An aspartate in a surface loop, flanked by leucine, isoleucine and tyrosine side chains, gives this site its mixed character of negative charge beside nonpolar surface. It belongs to the target, a lipocalin-like domain-containing protein from Runella, and the binder is a nanobody. All structures and binding outcomes described here come from computation, and none has been measured.

Target sequence: MNTPLKSIAFGILFIASLISCTKEPSLPPKERFLSDKPWYVTGYTVQLGSRYEDRLSAMPNCLKDDIYVFTAKKQYEYNAGTTKCDPNDPQVIHTGIWSLSEDGNTLKINIKTGDTGLGLYEYKVTELSEHMLQLQFSDGGFVYRLLFEHP

Starting nanobody: QVQLVESGGGLVQPGGSLRLSCAASGFVSGIKFMAWFRQAPGKEREGVSWLLVGGDDATYVDSVKDRFTISRHNANNTVYLQMNMLKPEDTAIYYCAATERYPPLIFPGFYDYWGQGTQVTVSS

Predicted structure:
């Protein structure tokens, strides 16, 4: 496709050309679901064997309104939302880089924390749709599941 | 750098109580959460309780709720775990952990600093 995406704004004025076309944005479909929207945690469980335990009710309330953003340019942002756990914290708590595997089943987040900290997080994507993101990871024999929703 | 030293473990009979301490030293001003984890023989390490530093929010996993209380003494940078009505199932090495990050998760991978652990044994 030779048309620069930056010029799209001028093309809108005359058409609603839906077609056809395979002129959709260059993002893979699952990356489009994930990108450029605010995600809020709405579920958190741990599974040991066949049992499930809710951990969302144990999460401090000041973390429950936090906002997770994955931009189309592969930037990751963790935002303190409406309430800050520490009032001296910045509104954007940390940033990083995200990537989604080609099959859409692995999400990696690399968070840079100052000069000494580097957080690389890898999650299995067990659900990703327009309004729902579910991530899974294992640690210490426990399987953790996080559910995020976009309003 | 942050250093964490646990103390207060020991042998206690079922129904008894223990109070664990975690003394933090070094560059502690950036710590956002302090937590207790435990690892029972033959089992995986699991979260027990955590405390938001700078606030009074304290959180517990269901299996210890109403029996364990996490608290903090700001003047000496010490976090405590009061464990009451102890059961044999509470037998484990208890670890203190701290992090400068705000994840929505309690699990070992988000904690940057760890103590060496203190043994708690609940047995008749």
């Amino acid at each position: 496709m030779n048309t620069p995406l930056k010029s799209i704004a001028f093309g809108i004025l005359f058409i609603a050309s839906l077609i056809s076309c395979t002129k959709e944005p260059s993002l893979p479909p699952k990356e489009r679901f994930l990108s450029d929207k605010p995600w809020y945690v709405t579920g958190y469980t741990v599974q040991l064997g066949s049992r499930y335990e809710d951990r969302l009710s144990a999460m401090p309330n000041c973390l429950k309104d936090d906002i997770y953003v994955f931009t189309a340019k592969k930037q990751y942002e963790y935002n303190a939302g409406t309430t800050k756990c520490d009032p001296n914290d910045p509104q954007v708590i940390h940033t990083g880089i995200w990537s989604l595997s080609e099959d859409g089943n692995t999400l990696k987040i690399n968070i840079k924390t100052g000069d000494t900290g580097l957080g690389l997080y890898e999650y299995k994507v067990t659900e990703l749709s327009e309004h729902m993101l579910q991530l899974q990871f294992s640690d210490g024999g426990f399987v953790y599941r996080l559910l995020f929703e976009h309003p | 750098q942050v250093q964490l030293v646990e103390s207060g473990g020991g042998l206690v009979q079922p129904g008894g109580s223990l109070r664990l301490s975690c003394a933090a030293s070094g560059f502690v001003s950036g710590i956002k959460f302090m937590a207790w984890f435990r690892q029972a023989p033959g089992k995986e390490r699991e979260g027990v309780s955590w405390l938001l530093v700078g606030g009074d929010d304290a959180t517990y996993v269901d299996s210890v709720k109403d029996r364990f209380t996490i608290s903090r003494h700001n003047a000496n940078n010490t976090v405590y775990l009061q464990m009451n009505m102890l059961k044999p199932e509470d037998t484990a090495i208890y670890y203190c952990a701290a992090t400068e990050r705000y994840p929505p998760l309690i699990f070992p991978g988000f904690y940057d600093y760890w103590g060496q652990g203190t043994q708690v044994t609940v047995s008749s």

Residues are numbered sequentially along each chain, not by an antibody scheme. At the start, the nanobody's CDR3 loop reaches target Y44, Y78, Y121 and F137, while CDR1 and CDR2 lie near target P60 and the loop carrying C85, D86 and D89. Mutations are always in the nanobody, and each is made on the best sequence so far, called the working design.

## Design 1: L52F+G109N

L52 in CDR2 rests against target C85, and G109 in CDR3 only grazes target Y121 and D139. L52F+G109N is predicted to be neutral and is not kept. F52 extends to target D86 and N109 meets target D139, but the nanobody shifts and gives up contacts with target Y44 and G140, which may offset the gains.

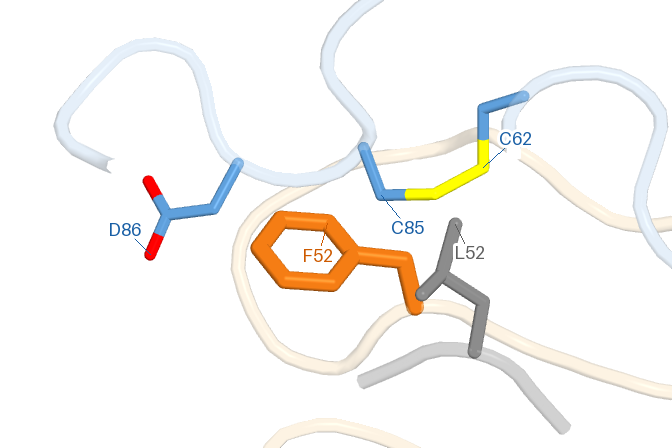
L52F, with the old side chain in gray, the new one in orange, and target C62, C85 and D86 in blue. Only one of the repeated predictions is pictured each time, with dashes for its possible hydrogen bonds; the text follows the consensus of the predictions, so the two can differ.

## Design 2: R101S+Y102R

In CDR3, R101 hydrogen-bonds to target Y121, while Y102 lies among target L63, Y78, C85 and I93 and hydrogen-bonds to D89. With R101S+Y102R, the nanobody is predicted to bind more weakly. No reliable bound structure emerges, and the loss cannot be assigned to either mutation.

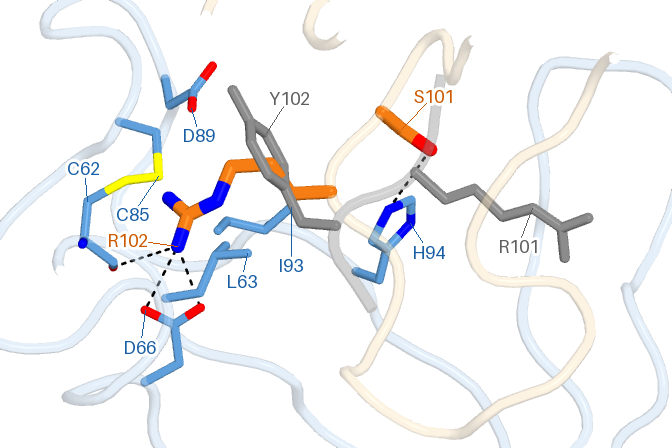
R101S+Y102R with target L63, C85, D89, I93 and H94.

## Design 3: I106S

I106S alters a CDR3 residue whose backbone hydrogen-bonds to target Y44. The mutation is computed to be unfavorable, and the nanobody's placement becomes uncertain. Serine could form the same backbone bond, so the missing nonpolar bulk is the likelier cause.

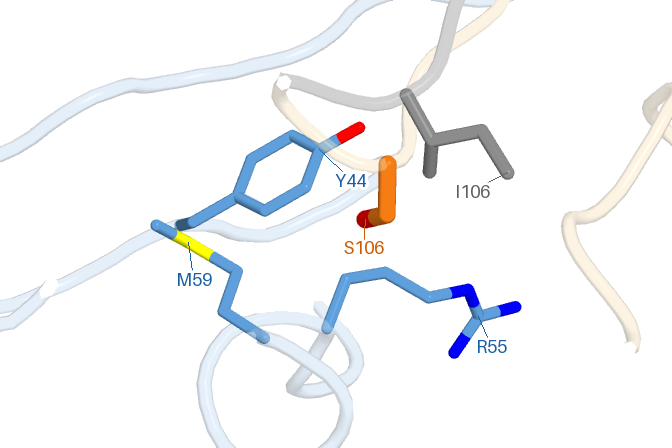
I106S beside target Y44, R55 and M59.

## Design 4: G55R+G109S

G55R+G109S gives side chains to G55 in CDR2, which has no stable partner, and G109, at the fringe of target Y121 and D139. The pair is predicted to be beneficial and enters the working design. The new arginine leans on target C85, and S109 hydrogen-bonds to target D139 through both backbone and side chain. A hydroxyl suits a carboxylate, although either mutation could supply the gain.

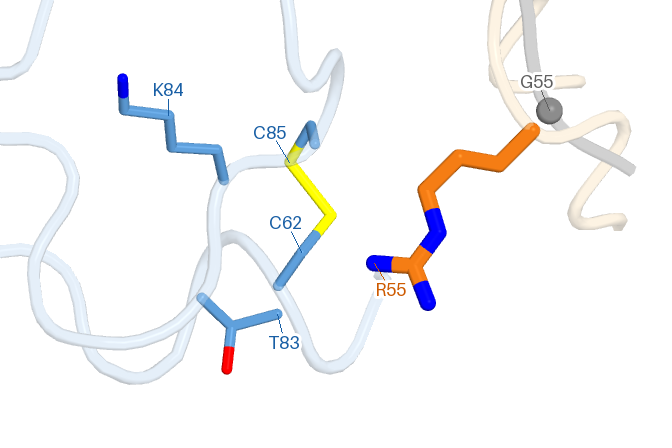
G55R near target C62, T83, K84 and C85.

## Design 5: Y102R

Y102R, now alone, replaces the ring lying against target L63, Y78, C85, D89 and I93. It is disfavored by the calculation. Arginine forms a salt bridge with target D89 and retains I93, but leaves the other partners as the nanobody moves. The charge pair apparently fails to repay the lost packing and the rearrangement.

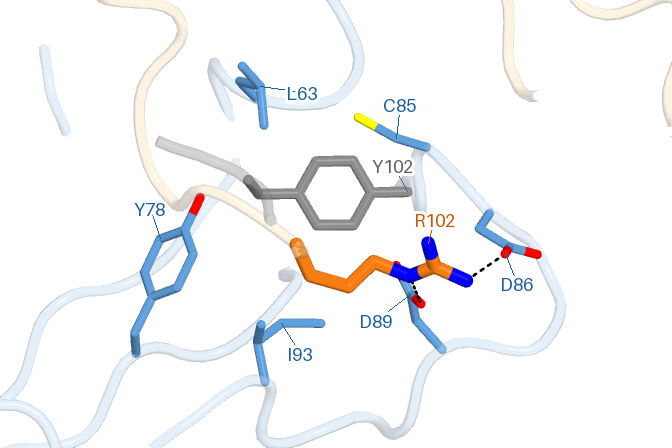
Y102R among target L63, Y78, C85, D89 and I93.

## Design 6: I106F

I106F enlarges the residue that meets target Y44 through its backbone. This design is predicted to bind more tightly and is carried forward. The phenyl ring settles against target Y44, M59 and P60. Together with the serine result, this suggests that the patch rewards a large hydrophobic side chain.

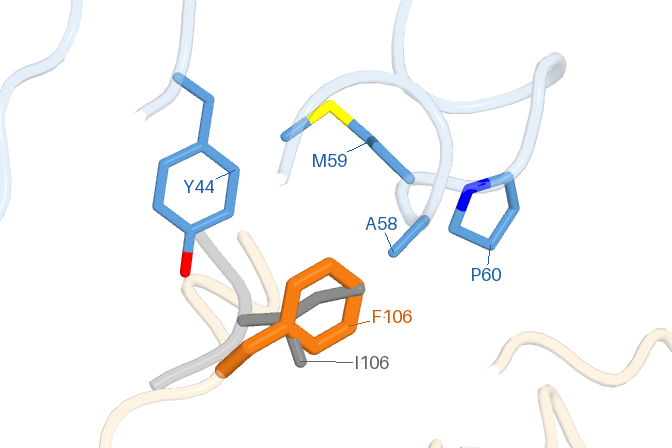
I106F with target Y44, A58, M59 and P60.

## Design 7: Y102H+S109G

Y102H+S109G changes the tyrosine hydrogen-bonded to target D89 and H94, along with the serine bonded to target D139. The combination is predicted to be strongly deleterious. There is no dependable structure to inspect, but a smaller ring and a missing serine hydroxyl may loosen separate parts of CDR3 at once.

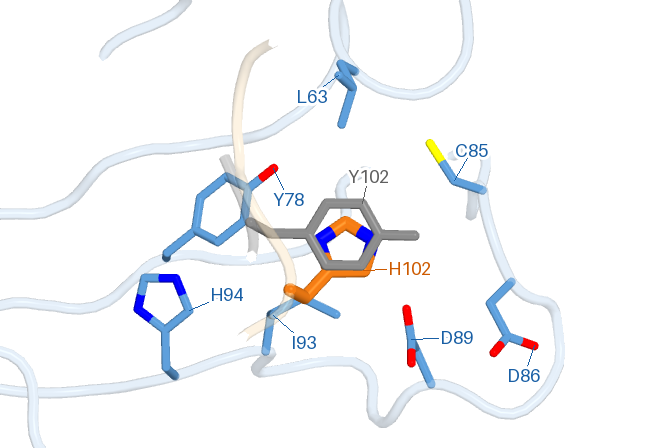
Y102H near target L63, Y78, D89, I93 and H94.

## Design 8: Y102K

Y102K puts a flexible cation in place of the ring spanning target L63, Y78, D89 and I93. It is predicted to be neutral, so tyrosine stays. Lysine pairs with target D89 and touches I93. As the nanobody shifts, its K32 loses salt bridges to target D86 and D89, while its E44 gains one to target R55. These exchanges may balance, but the contacts do not explain why arginine fared worse.

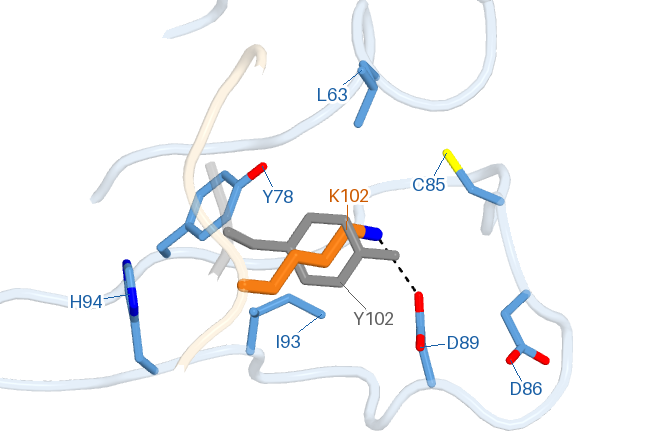
Y102K with target L63, Y78, D86, D89 and I93.

## Design 9: F110G

F110G removes a CDR3 ring that lies on target Y121. The calculation neither favors nor disfavors it, and F110 is retained. Glycine makes no lasting contact, while nanobody F106 picks up target A58. The aromatic pairing at this position therefore seems to contribute little.

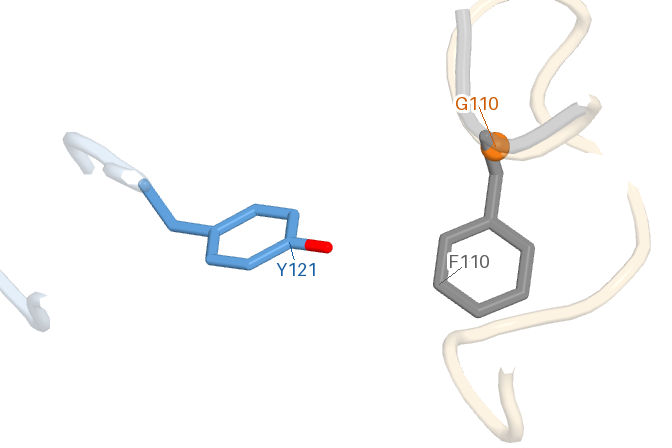
F110G beside target Y121.

## Design 10: F107V

F107V shrinks a CDR3 side chain that touches target Y44, F137, D139 and Y144. The result is superior by the score and becomes the working design. Valine keeps all those partners except Y44. Elsewhere, nanobody W50 gains target L63 and nanobody P108 gains target D139, although a hydrogen bond to target A58 disappears. A compact residue may let the loop seat more comfortably.

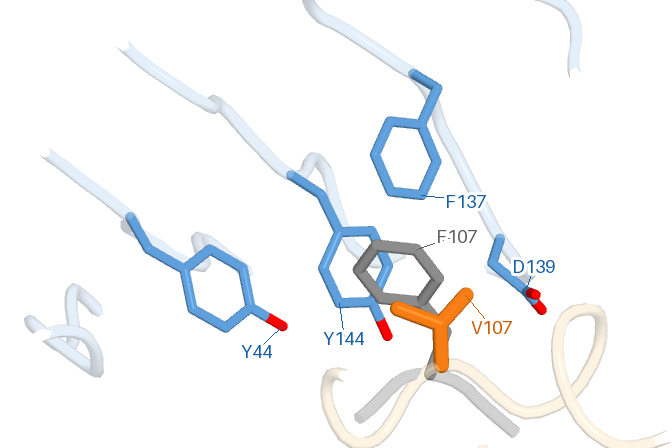
F107V against target Y44, F137, D139 and Y144.

## Design 11: R101A+Y102R

R101 now rests on target G119 and Y121, and Y102 still fills the patch beside target D89. R101A+Y102R is computed to be highly unfavorable. Alanine merely brushes target H94, while the new arginine pairs with target D89 and keeps Y78, C85 and I93 but loses L63 and H94. Reduced packing at both positions probably contributes.

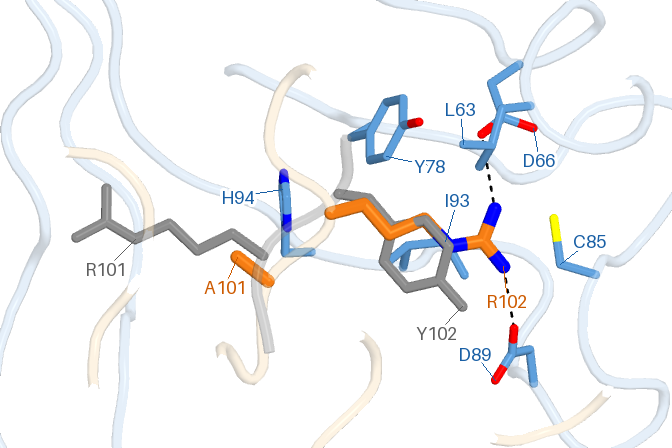
R101A+Y102R with target L63, Y78, D89, I93 and H94.

## Design 12: V107L

V107L lengthens the side chain facing target F137, D139 and Y144. The design is predicted to bind more weakly, and valine remains. Leucine touches the same residues, so its partners alone do not explain the result. Since valine also outperforms phenylalanine, a small, beta-branched shape may fit best.

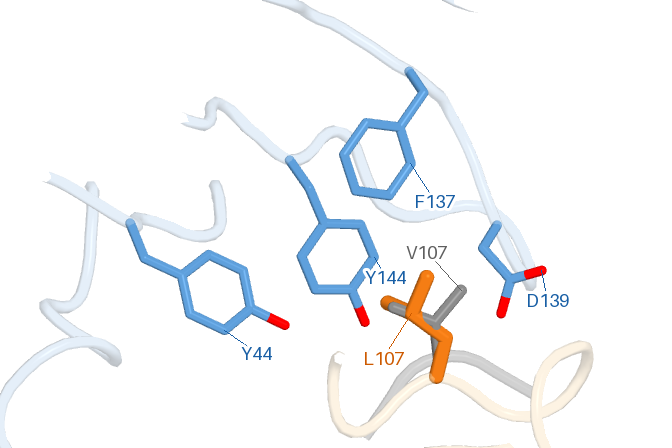
V107L near target Y44, F137, D139 and Y144.

## Design 13: Y102R+D112N

Y102R+D112N replaces the tyrosine beside target L63 and D89 and neutralizes D112, a CDR3 residue without a consistent target contact. It is far inferior by the score. Arginine again pairs with target D89 but gives up L63, C85 and H94, while N112 stays unengaged. Lost ring packing is a plausible cause, though an effect of D112N on the loop cannot be excluded.

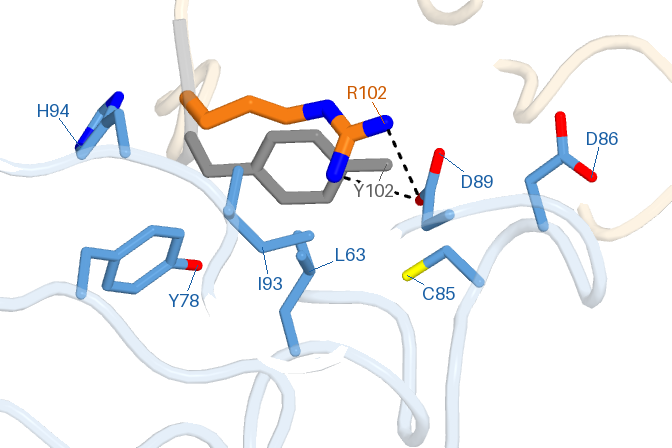
Y102R beside target L63, Y78, C85, D89 and H94.

## Design 14: P104D+P108Q

P104D+P108Q replaces two CDR3 prolines, the first skimming target L63 and the second resting on target D139. The pair is favored by the calculation and is adopted. D104 lies against target Y44 and hydrogen-bonds to it, whereas Q108 makes only glancing contacts. Nanobody R101 also reaches target L118 and bonds to Y121. The new bond to Y44, a less constrained backbone, or both may account for the gain.

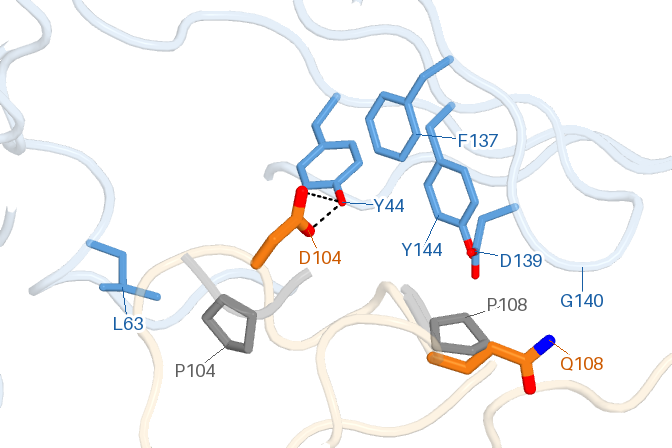
P104D+P108Q with target Y44, L63, D139, G140 and Y144.

## Design 15: Y102F+D104G

Y102F+D104G removes the hydroxyl bonded to target D89 and the carboxylate bonded to target Y44. The design is predicted to bind much more weakly. F102 holds only target L63 and I93, and G104 scarcely reaches Y44. These polar groups probably help position CDR3, although their separate contributions are unresolved.

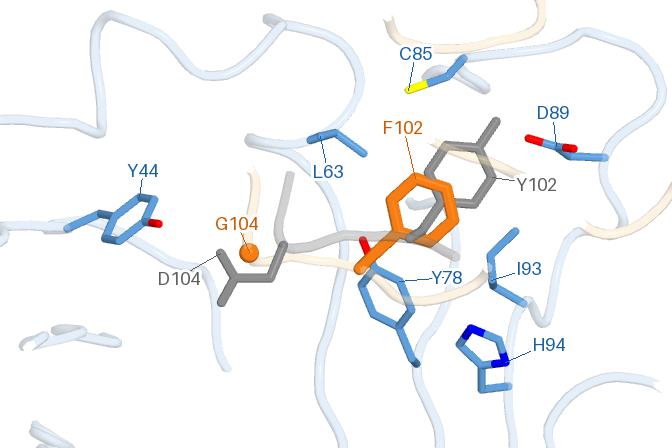
Y102F+D104G among target Y44, L63, Y78, D89 and I93.

## Design 16: G54A

G54A adds a methyl group at a CDR2 position with no persistent target contact. It is computed to be favorable and joins the working design. Alanine meets target D86, and the neighboring nanobody R55 gains target C62. The methyl group may fill a small gap at the edge of the interface.

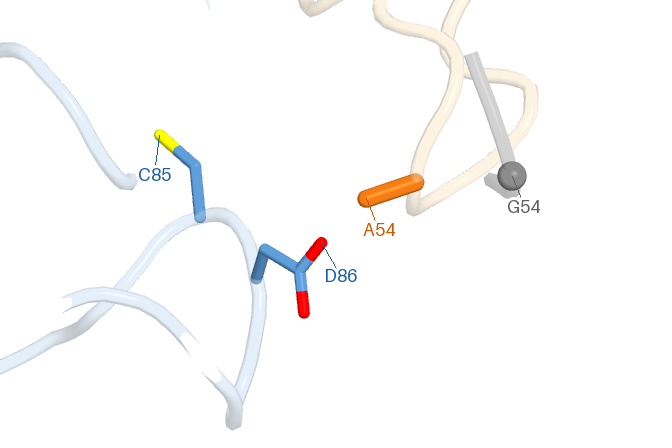
G54A beside target C85 and D86.

## Design 17: Y102N

Y102N substitutes a short amide for the ring contacting target L63, Y78, C85, D89 and I93. It is predicted to be severely deleterious. Asparagine preserves a hydrogen bond to target D89 but none of the packing, which suggests that this bond alone is insufficient.

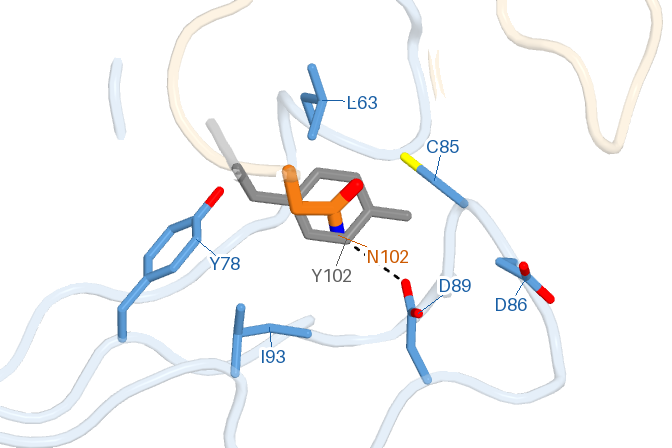
Y102N with target L63, Y78, C85, D89 and I93.

## The resulting interface

Design 16 is the best overall, carrying G54A+G55R+P104D+I106F+F107V+P108Q+G109S. It is predicted to bind far more tightly than the starting nanobody, and its interface is modelled with confidence.

Final sequence: QVQLVESGGGLVQPGGSLRLSCAASGFVSGIKFMAWFRQAPGKEREGVSWLLVARDDATYVDSVKDRFTISRHNANNTVYLQMNMLKPEDTAIYYCAATERYPDLFVQSFYDYWGQGTQVTVSS

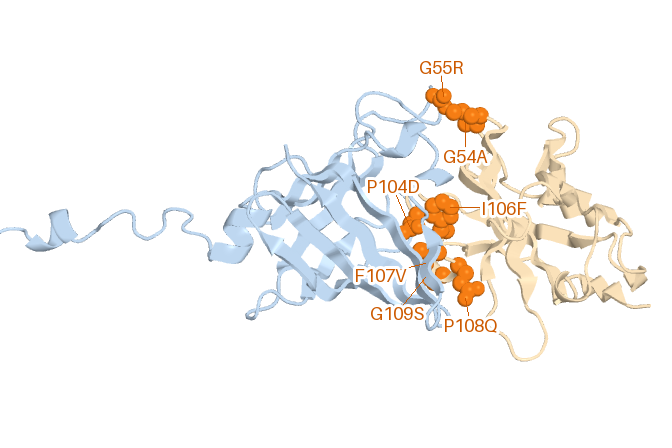
The final complex, with the target in pale blue, the nanobody in pale orange, and side chains that differ from the start as orange spheres.

The predictions favor an interface carried mainly by CDR3. Tyrosine at nanobody position 102 combines packing against target L63, Y78, C85 and I93 with a hydrogen bond to D89. Position 106 prefers a large hydrophobic ring against target Y44 and M59, whereas position 107 prefers compact valine against target F137 and Y144. Aspartate at 104 and serine at 109 supply hydrogen bonds to target Y44 and D139, although each was favored only alongside another mutation. The same caveat applies to arginine at 55, which together with alanine at 54 covers the target loop around C85. The ring at 110 appears dispensable.

The predictions argue against serine at 106, bulkier residues at 107, and trading the tyrosine at 102 for a residue that chiefly engages target D89: lysine only breaks even, while arginine and asparagine are disfavored.